Designing a minibinder against an Rrf2 family transcriptional regulator

A lone tyrosine supplies the only aromatic ring in a site made largely of aliphatic, basic and threonine side chains. It belongs to the target, an Rrf2 family transcriptional regulator from unclassified Candidatus Omnitrophota.

Target sequence: MRLINKNIYYAVRSLVYIAQKQDEMTSVAELVSKLKMRRAFLRRILQVLSKRGILKSLKGKGGGFLLNTQPSKLRIIDVIRIFRGKIDIMNCLLEKDVCPHPDECVLMAKMKDIERKLYRTLKTTTIATLLKSRPRRQ

Starting binder, 82 residues: HFSEKELKLIRFYFLLSKLLDGNEGKTEETAEEIQRENEELFPGDEEAKRFVEEMLSADPEEFKALFINFEMYVEIDVFGDD

This is the structural model for those sequences.
Amino acid sequence: MRLINKNIYYAVRSLVYIAQKQDEMTSVAELVSKLKMRRAFLRRILQVLSKRGILKSLKGKGGGFLLNTQPSKLRIIDVIRIFRGKIDIMNCLLEKDVCPHPDECVLMAKMKDIERKLYRTLKTTTIATLLKSRPRRQ
Amino acid sequence: HFSEKELKLIRFYFLLSKLLDGNEGKTEETAEEIQRENEELFPGDEEAKRFVEEMLSADPEEFKALFINFEMYVEIDVFGDD
């Protein structure tokens, strides 16, 4: 398991796109087409975000999704928590459970320092932060 | 307790986390080490190389966006079509 798994990846990419559209409805079909994402996973991700109150959904023809919160208030850590629950940064990066080990004090101190700094970064990075940056992936 | 690949990942993220210390974290020595570790983790990946180069020159707000976009890039690159 990585810090940004597939669920979080689809969620973040979709939220950035929807935020760029501002008050225009965004359909699942539009997101699949524009972001080249797998439809089944994307639909499930958007439903979770809607249930959590991040998106507002409208059924029927001409329906889709809108943001139900400001991009500047939507932190990356909030999205990660939705799909991972508790965030243990080193467990995510290493894809295993990391236990404290007294014989590795220097390494454990480095890992705690990484966790503190990365956690702070995730708390202060929002969807609005990503809107100001151009996507690197095509 | 940790594999060689895991130790390289820990070191890489330790170096990246130094960039969050502002100017004190952005030494030429740290920059060279980050670029070396990135090439070892993602050999021949020019996009990963560009992400790291941009992160090294970014201000703190730009770094946040670049870091998240880098994490999303490596998620896709590592998994490929799996």

Binder helix 1 lies against target L107, M111 and I114, flanked by salt bridges to target K96 and K117. Binder helix 4 covers target I4, L118, L130 and the tyrosine, Y9. All structures and outcomes here are computed rather than measured, reflecting how a predictive model judges each variant's interface.

1. E62R, in binder helix 4, is favored by the calculation over the starting design. The glutamate has no steady partner, and the arginine only grazes target S133, which explains little. The binder also settles differently: its Y13 gains a hydrogen bond to the target L3 backbone and contact with target M111, while its F2 and E6 lose some packing. This variant becomes the current lead.

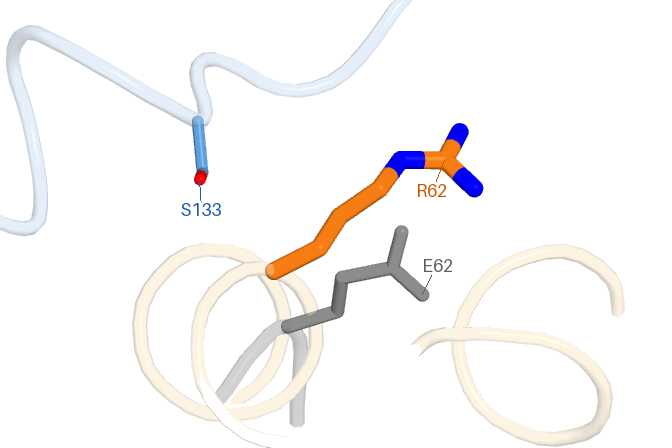
E62R beside target S133, with the old side chain gray, the new one orange and target residues blue. The close-ups each come from a single predicted structure, whose polar contacts are dashed; the text follows the consensus of the predictions, so the two can differ.

2. With E28D, I68V and E75Q, predicted binding is stronger. Binder loop position 28 has no steady target contact either way. In helix 4, valine keeps isoleucine's contacts with target T125 and L130, and glutamine keeps glutamate's hydrogen bonds to the backbone of target L3 and I4. A neutral amide may be easier to bury there than a carboxylate, but no mutation is isolated. All three are carried forward.

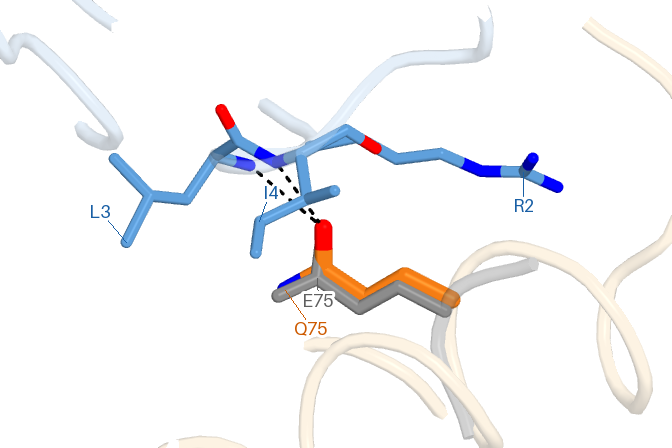
E75Q with target R2, L3 and I4.

3. L9Q, E71L and I76V together are predicted to be helpful. In helix 1, binder Q9 keeps contact with target M1 but leaves target R2. In helix 4, leucine replaces an acid against target I4, and binder V76 reaches that isoleucine as well as target N5 and Y9. A more hydrophobic cover for target I4 is a plausible reason, though the credit cannot be divided. All three join the current lead.

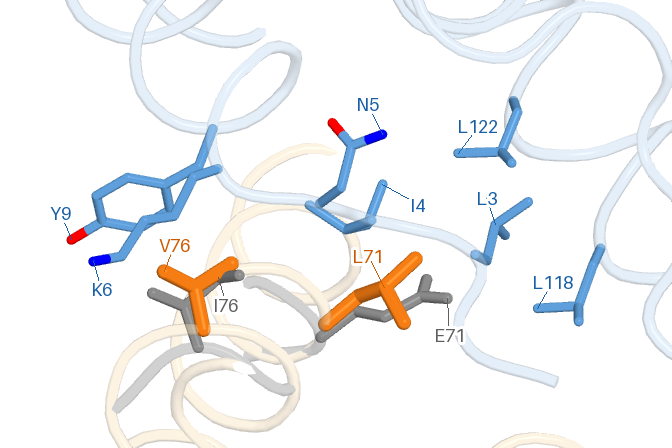
I76V and E71L among target residues including I4, N5 and Y9.

4. F2M, L16K and F79A are strongly disfavored by the calculation. The model cannot place this binder reliably, so only the old contacts offer clues. Binder F2 nestles among target L93, K96, V98 and L107, whereas binder L16 and F79 merely brush target L118 and R2, respectively. Losing the ring at position 2 or putting a charge near target L118 could be costly. The current lead stands.

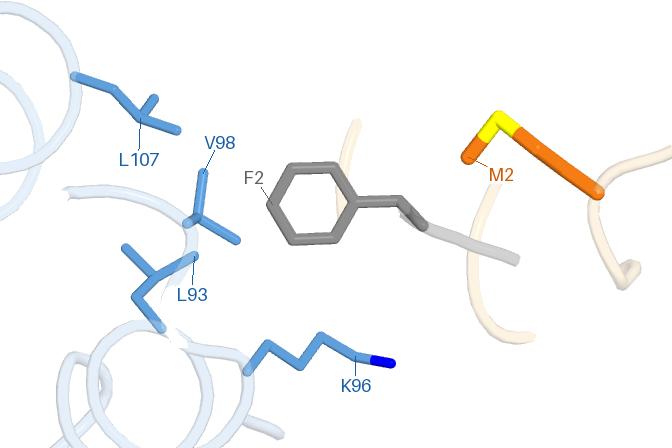
F2M laid onto the earlier design's pose, with target L93, K96, V98 and L107.

5. Predicted binding is much weaker with F67R, V76D and D81W. Binder R67 gives up the phenylalanine's packing against target L118 and T121, and binder D76 loses the valine's contacts with target I4, N5 and Y9. In the binder's tail, W81 meets target N5, K6 and Y9 but forfeits the salt bridge to K6. Charges on the hydrophobic face of helix 4 are likely suspects. Nothing is kept.

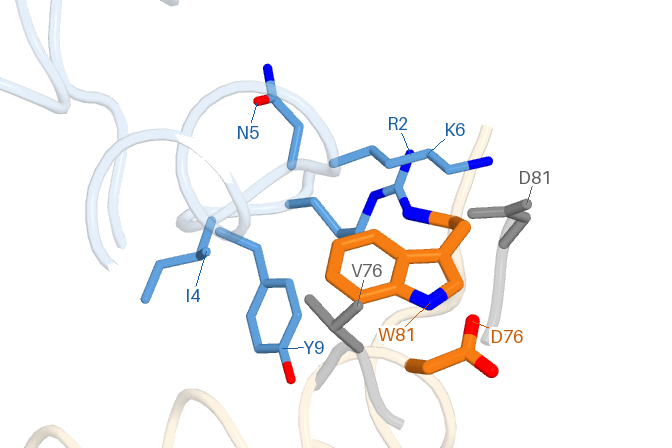
D81W and V76D with target R2, I4, N5, K6 and Y9.

6. F14Y, in helix 1, is predicted to be harmless, with no clear gain. The ring still rests against target K110 and I114 and now also meets target L107 and M111. This surface seems to accept either aromatic side chain, and the current lead keeps phenylalanine.

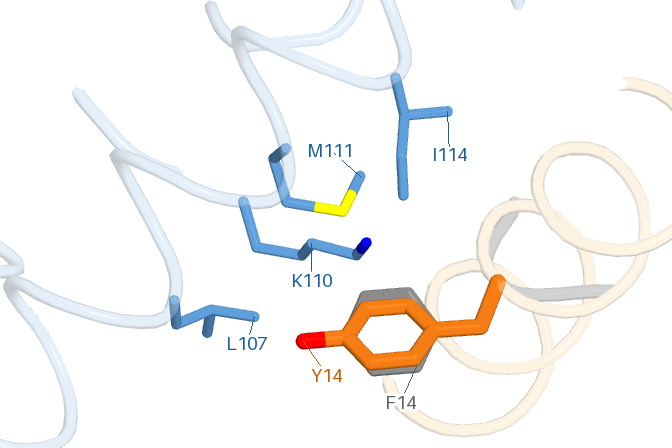
F14Y with target L107, K110, M111 and I114.

7. E6T, D77E and F79Y leave predicted binding about the same. Binder T6 cannot form the glutamate's salt bridge to target K96. In helix 4, binder E77 preserves the hydrogen bond to target Y9, and binder Y79 engages target R2 more closely. Either the bridge contributes little or the gains offset its loss. None is adopted.

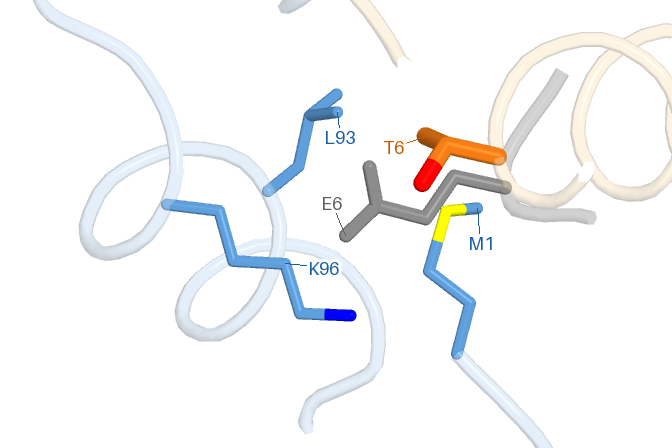
E6T with target M1, L93 and K96.

8. Q9Y, Y13L and V76I are predicted to be very harmful. Binder Y13 hydrogen-bonds to the backbone of target M1 and L3 while touching target M1, I89, M111, I114 and L118. Leucine, with neither ring nor hydroxyl, retains only target I114. The new tyrosine at binder position 9 leaves target M1, while isoleucine at 76 keeps the valine's partners. Y13L looks the likeliest cause, though it is not tested alone, and the set is dropped.

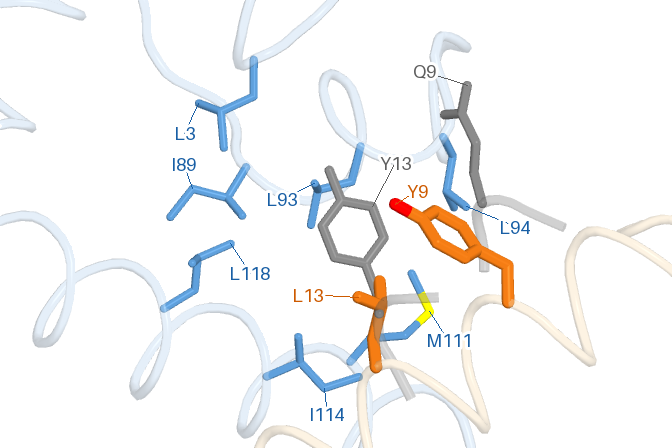
Y13L and Q9Y among target residues including L3, I89, L93, M111 and I114.

9. The calculation heavily disfavors L20W, R62N and D81Y. Binder W20 stays against target K117 and adds target L118, while binder N62 loses a glancing contact with target S133. Binder Y81 trades the salt bridge to target K6 for broader packing that takes in target Y10, R38 and F41. The binder repositions, perhaps to fit the larger rings, and its I10 parts from target M1. The current lead is unchanged.

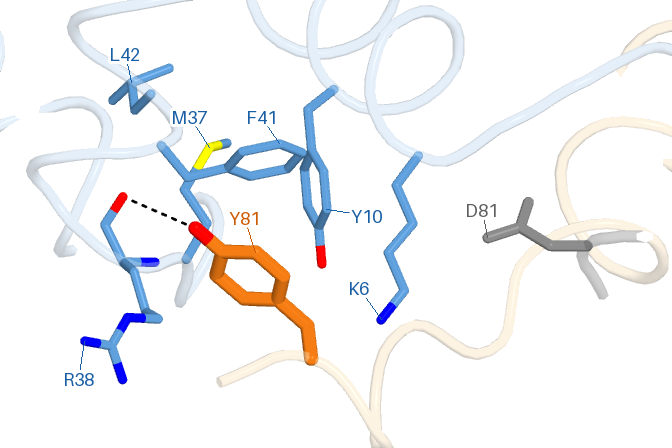
D81Y, with the old binder laid onto the new pose, near target K6, Y10, R38 and F41.

10. L71M, Q75M and V76I, all in helix 4, make predicted binding far weaker. Binder M75 still touches target L3 and I4 but lacks the amide that hydrogen-bonds to their backbone. Binder positions 71 and 76 both lose target I4, and the binder sits differently. Hydrophobic contact may be a poor substitute for those hydrogen bonds, although the mutations cannot be separated. All are discarded.

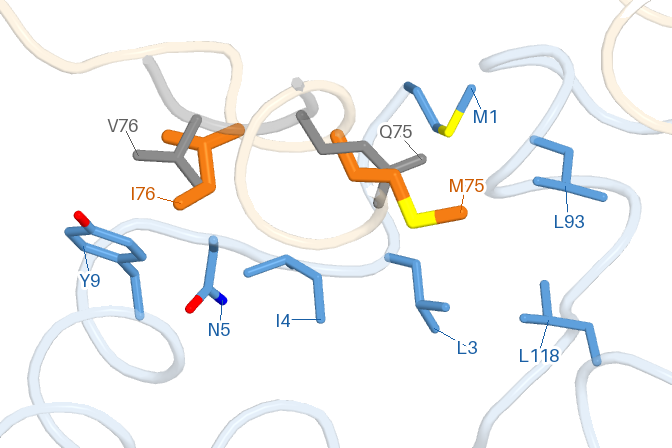
Q75M and V76I with target residues including L3, I4, N5 and Y9.

11. L20E is neutral in the calculation. Like leucine, this helix 1 glutamate lies along target K117, and it exchanges packing against target T121 for a hydrogen bond. A lysine and a threonine offer both carbon surface and polar groups, which may explain the tolerance. Leucine stays.

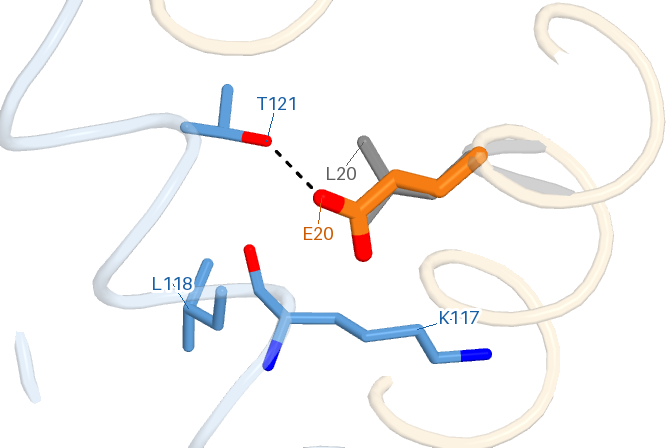
L20E with target K117, L118 and T121.

12. With D82N, predicted binding hardly moves. The binder's last residue loses its salt bridge to target R2 and finds no steady replacement. An ion pair at a presumably mobile, solvated chain end may be worth little. The current lead retains aspartate.

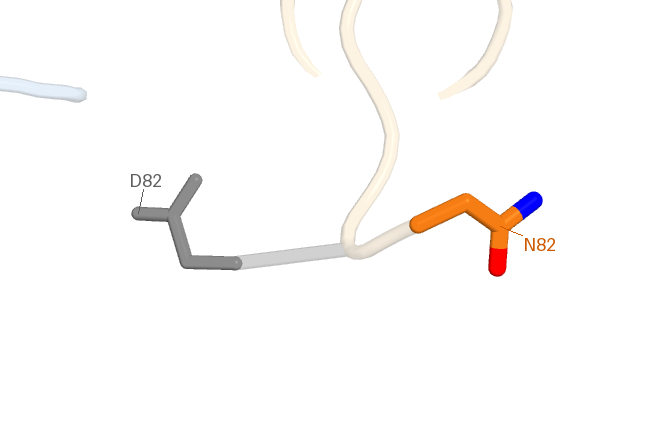
D82N, with the old binder laid onto the new pose and no target residue near enough to draw.

13. L71V is predicted to be harmless but no improvement. The smaller helix 4 side chain still meets target I4 and adds target L3, while binder F67 and V68 shed some contacts. Either aliphatic residue appears adequate here, and leucine is retained.

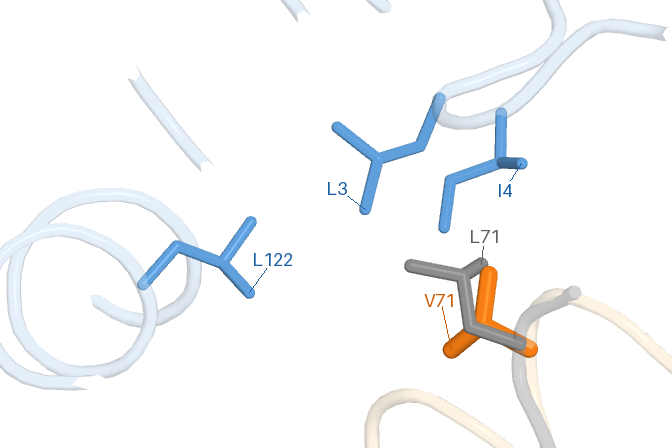
L71V with target L3, I4 and L122.

14. The calculation neither favors nor disfavors D82W. The binder's terminal residue swaps its salt bridge to target R2 for contact with target K6, Y10 and F41. Since aspartate, asparagine and tryptophan fare alike, this position probably contributes little. The mutation is not kept.

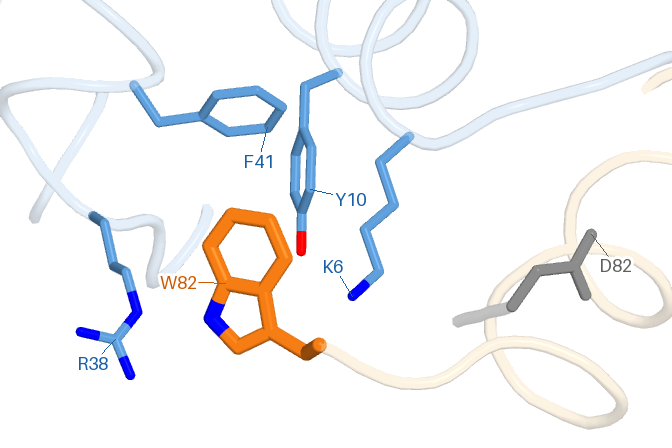
D82W, with the old binder laid onto the new pose, near target K6, Y10, R38 and F41.

15. D77I, in helix 4, leaves predicted binding essentially level. Aspartate hydrogen-bonds to target Y9, whereas isoleucine leans against it. With both a hydroxyl and a ring, the tyrosine apparently accommodates either partner. The current lead keeps aspartate.

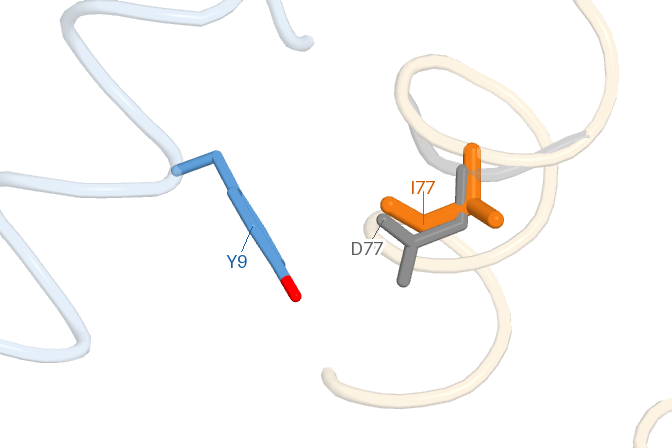
D77I beside target Y9.

16. K64Q, Q75W and D77Y are predicted to be harmful. Binder Q64 adds hydrogen bonds around target T121, T124 and T125, and binder Y77 replaces a hydrogen bond to target Y9 with packing. Binder W75 bonds to the target M1 backbone but gives up the glutamine's bonds to target L3 and I4. That loss echoes variant 10 and may explain the decline, though again it is not isolated. None is carried forward.

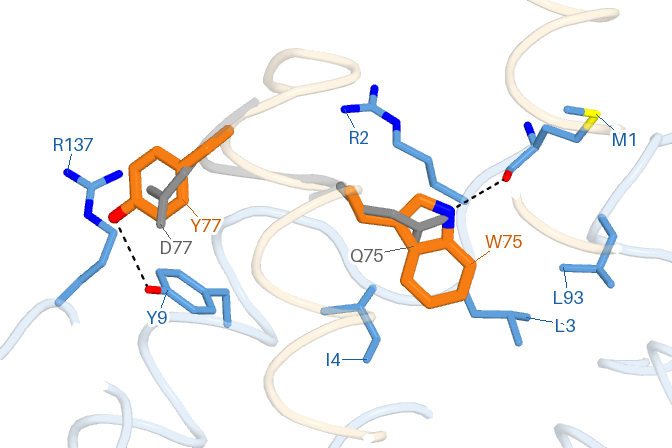
Q75W and D77Y with target residues including M1, R2, L3, I4 and Y9.

The best design overall is variant 3, which carries L9Q, E28D, E62R, I68V, E71L, E75Q and I76V. Its predicted binding is far stronger than that of the starting design, and its interface is modelled with confidence.

Final sequence: HFSEKELKQIRFYFLLSKLLDGNEGKTDETAEEIQRENEELFPGDEEAKRFVEEMLSADPERFKALFVNFLMYVQVDVFGDD

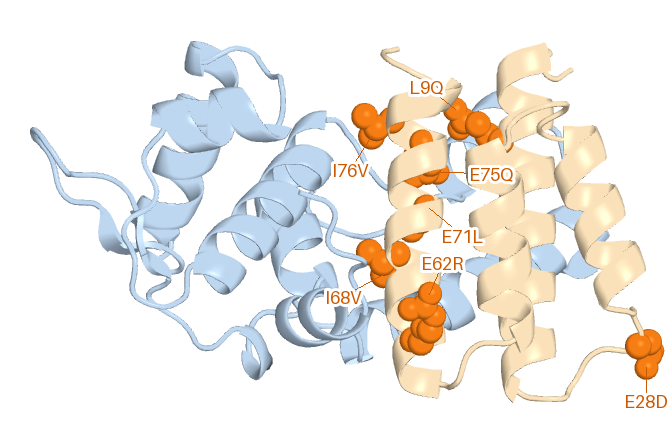
The whole final complex, with the target pale blue, the binder pale orange and side chains that differ from the start as orange spheres.

The predictions favor a binder that hydrogen-bonds to the target's N-terminal backbone and surrounds those bonds with hydrophobic contact. Tyrosine at binder position 13 and glutamine at 75 supply the bonds. Leucine or valine at 71 and valine at 76 cover target I4, helped by the untested binder M72. Binder F2, F67 and an aromatic residue at 14 cover the surface from target L93 to T121, while binder V68 meets target L130. Arginine is preferred to glutamate at binder position 62, for reasons the contacts leave unclear. Binder positions 20, 77 and 82 accept varied chemistry.

The predictions argue against charges at binder positions 67 and 76, against removing the hydrogen-bonding groups at 13 and 75, and against replacing binder F2 or trading the salt bridge of binder D81 for a bulky ring. Each of these warnings is inferred from mutations made in combination.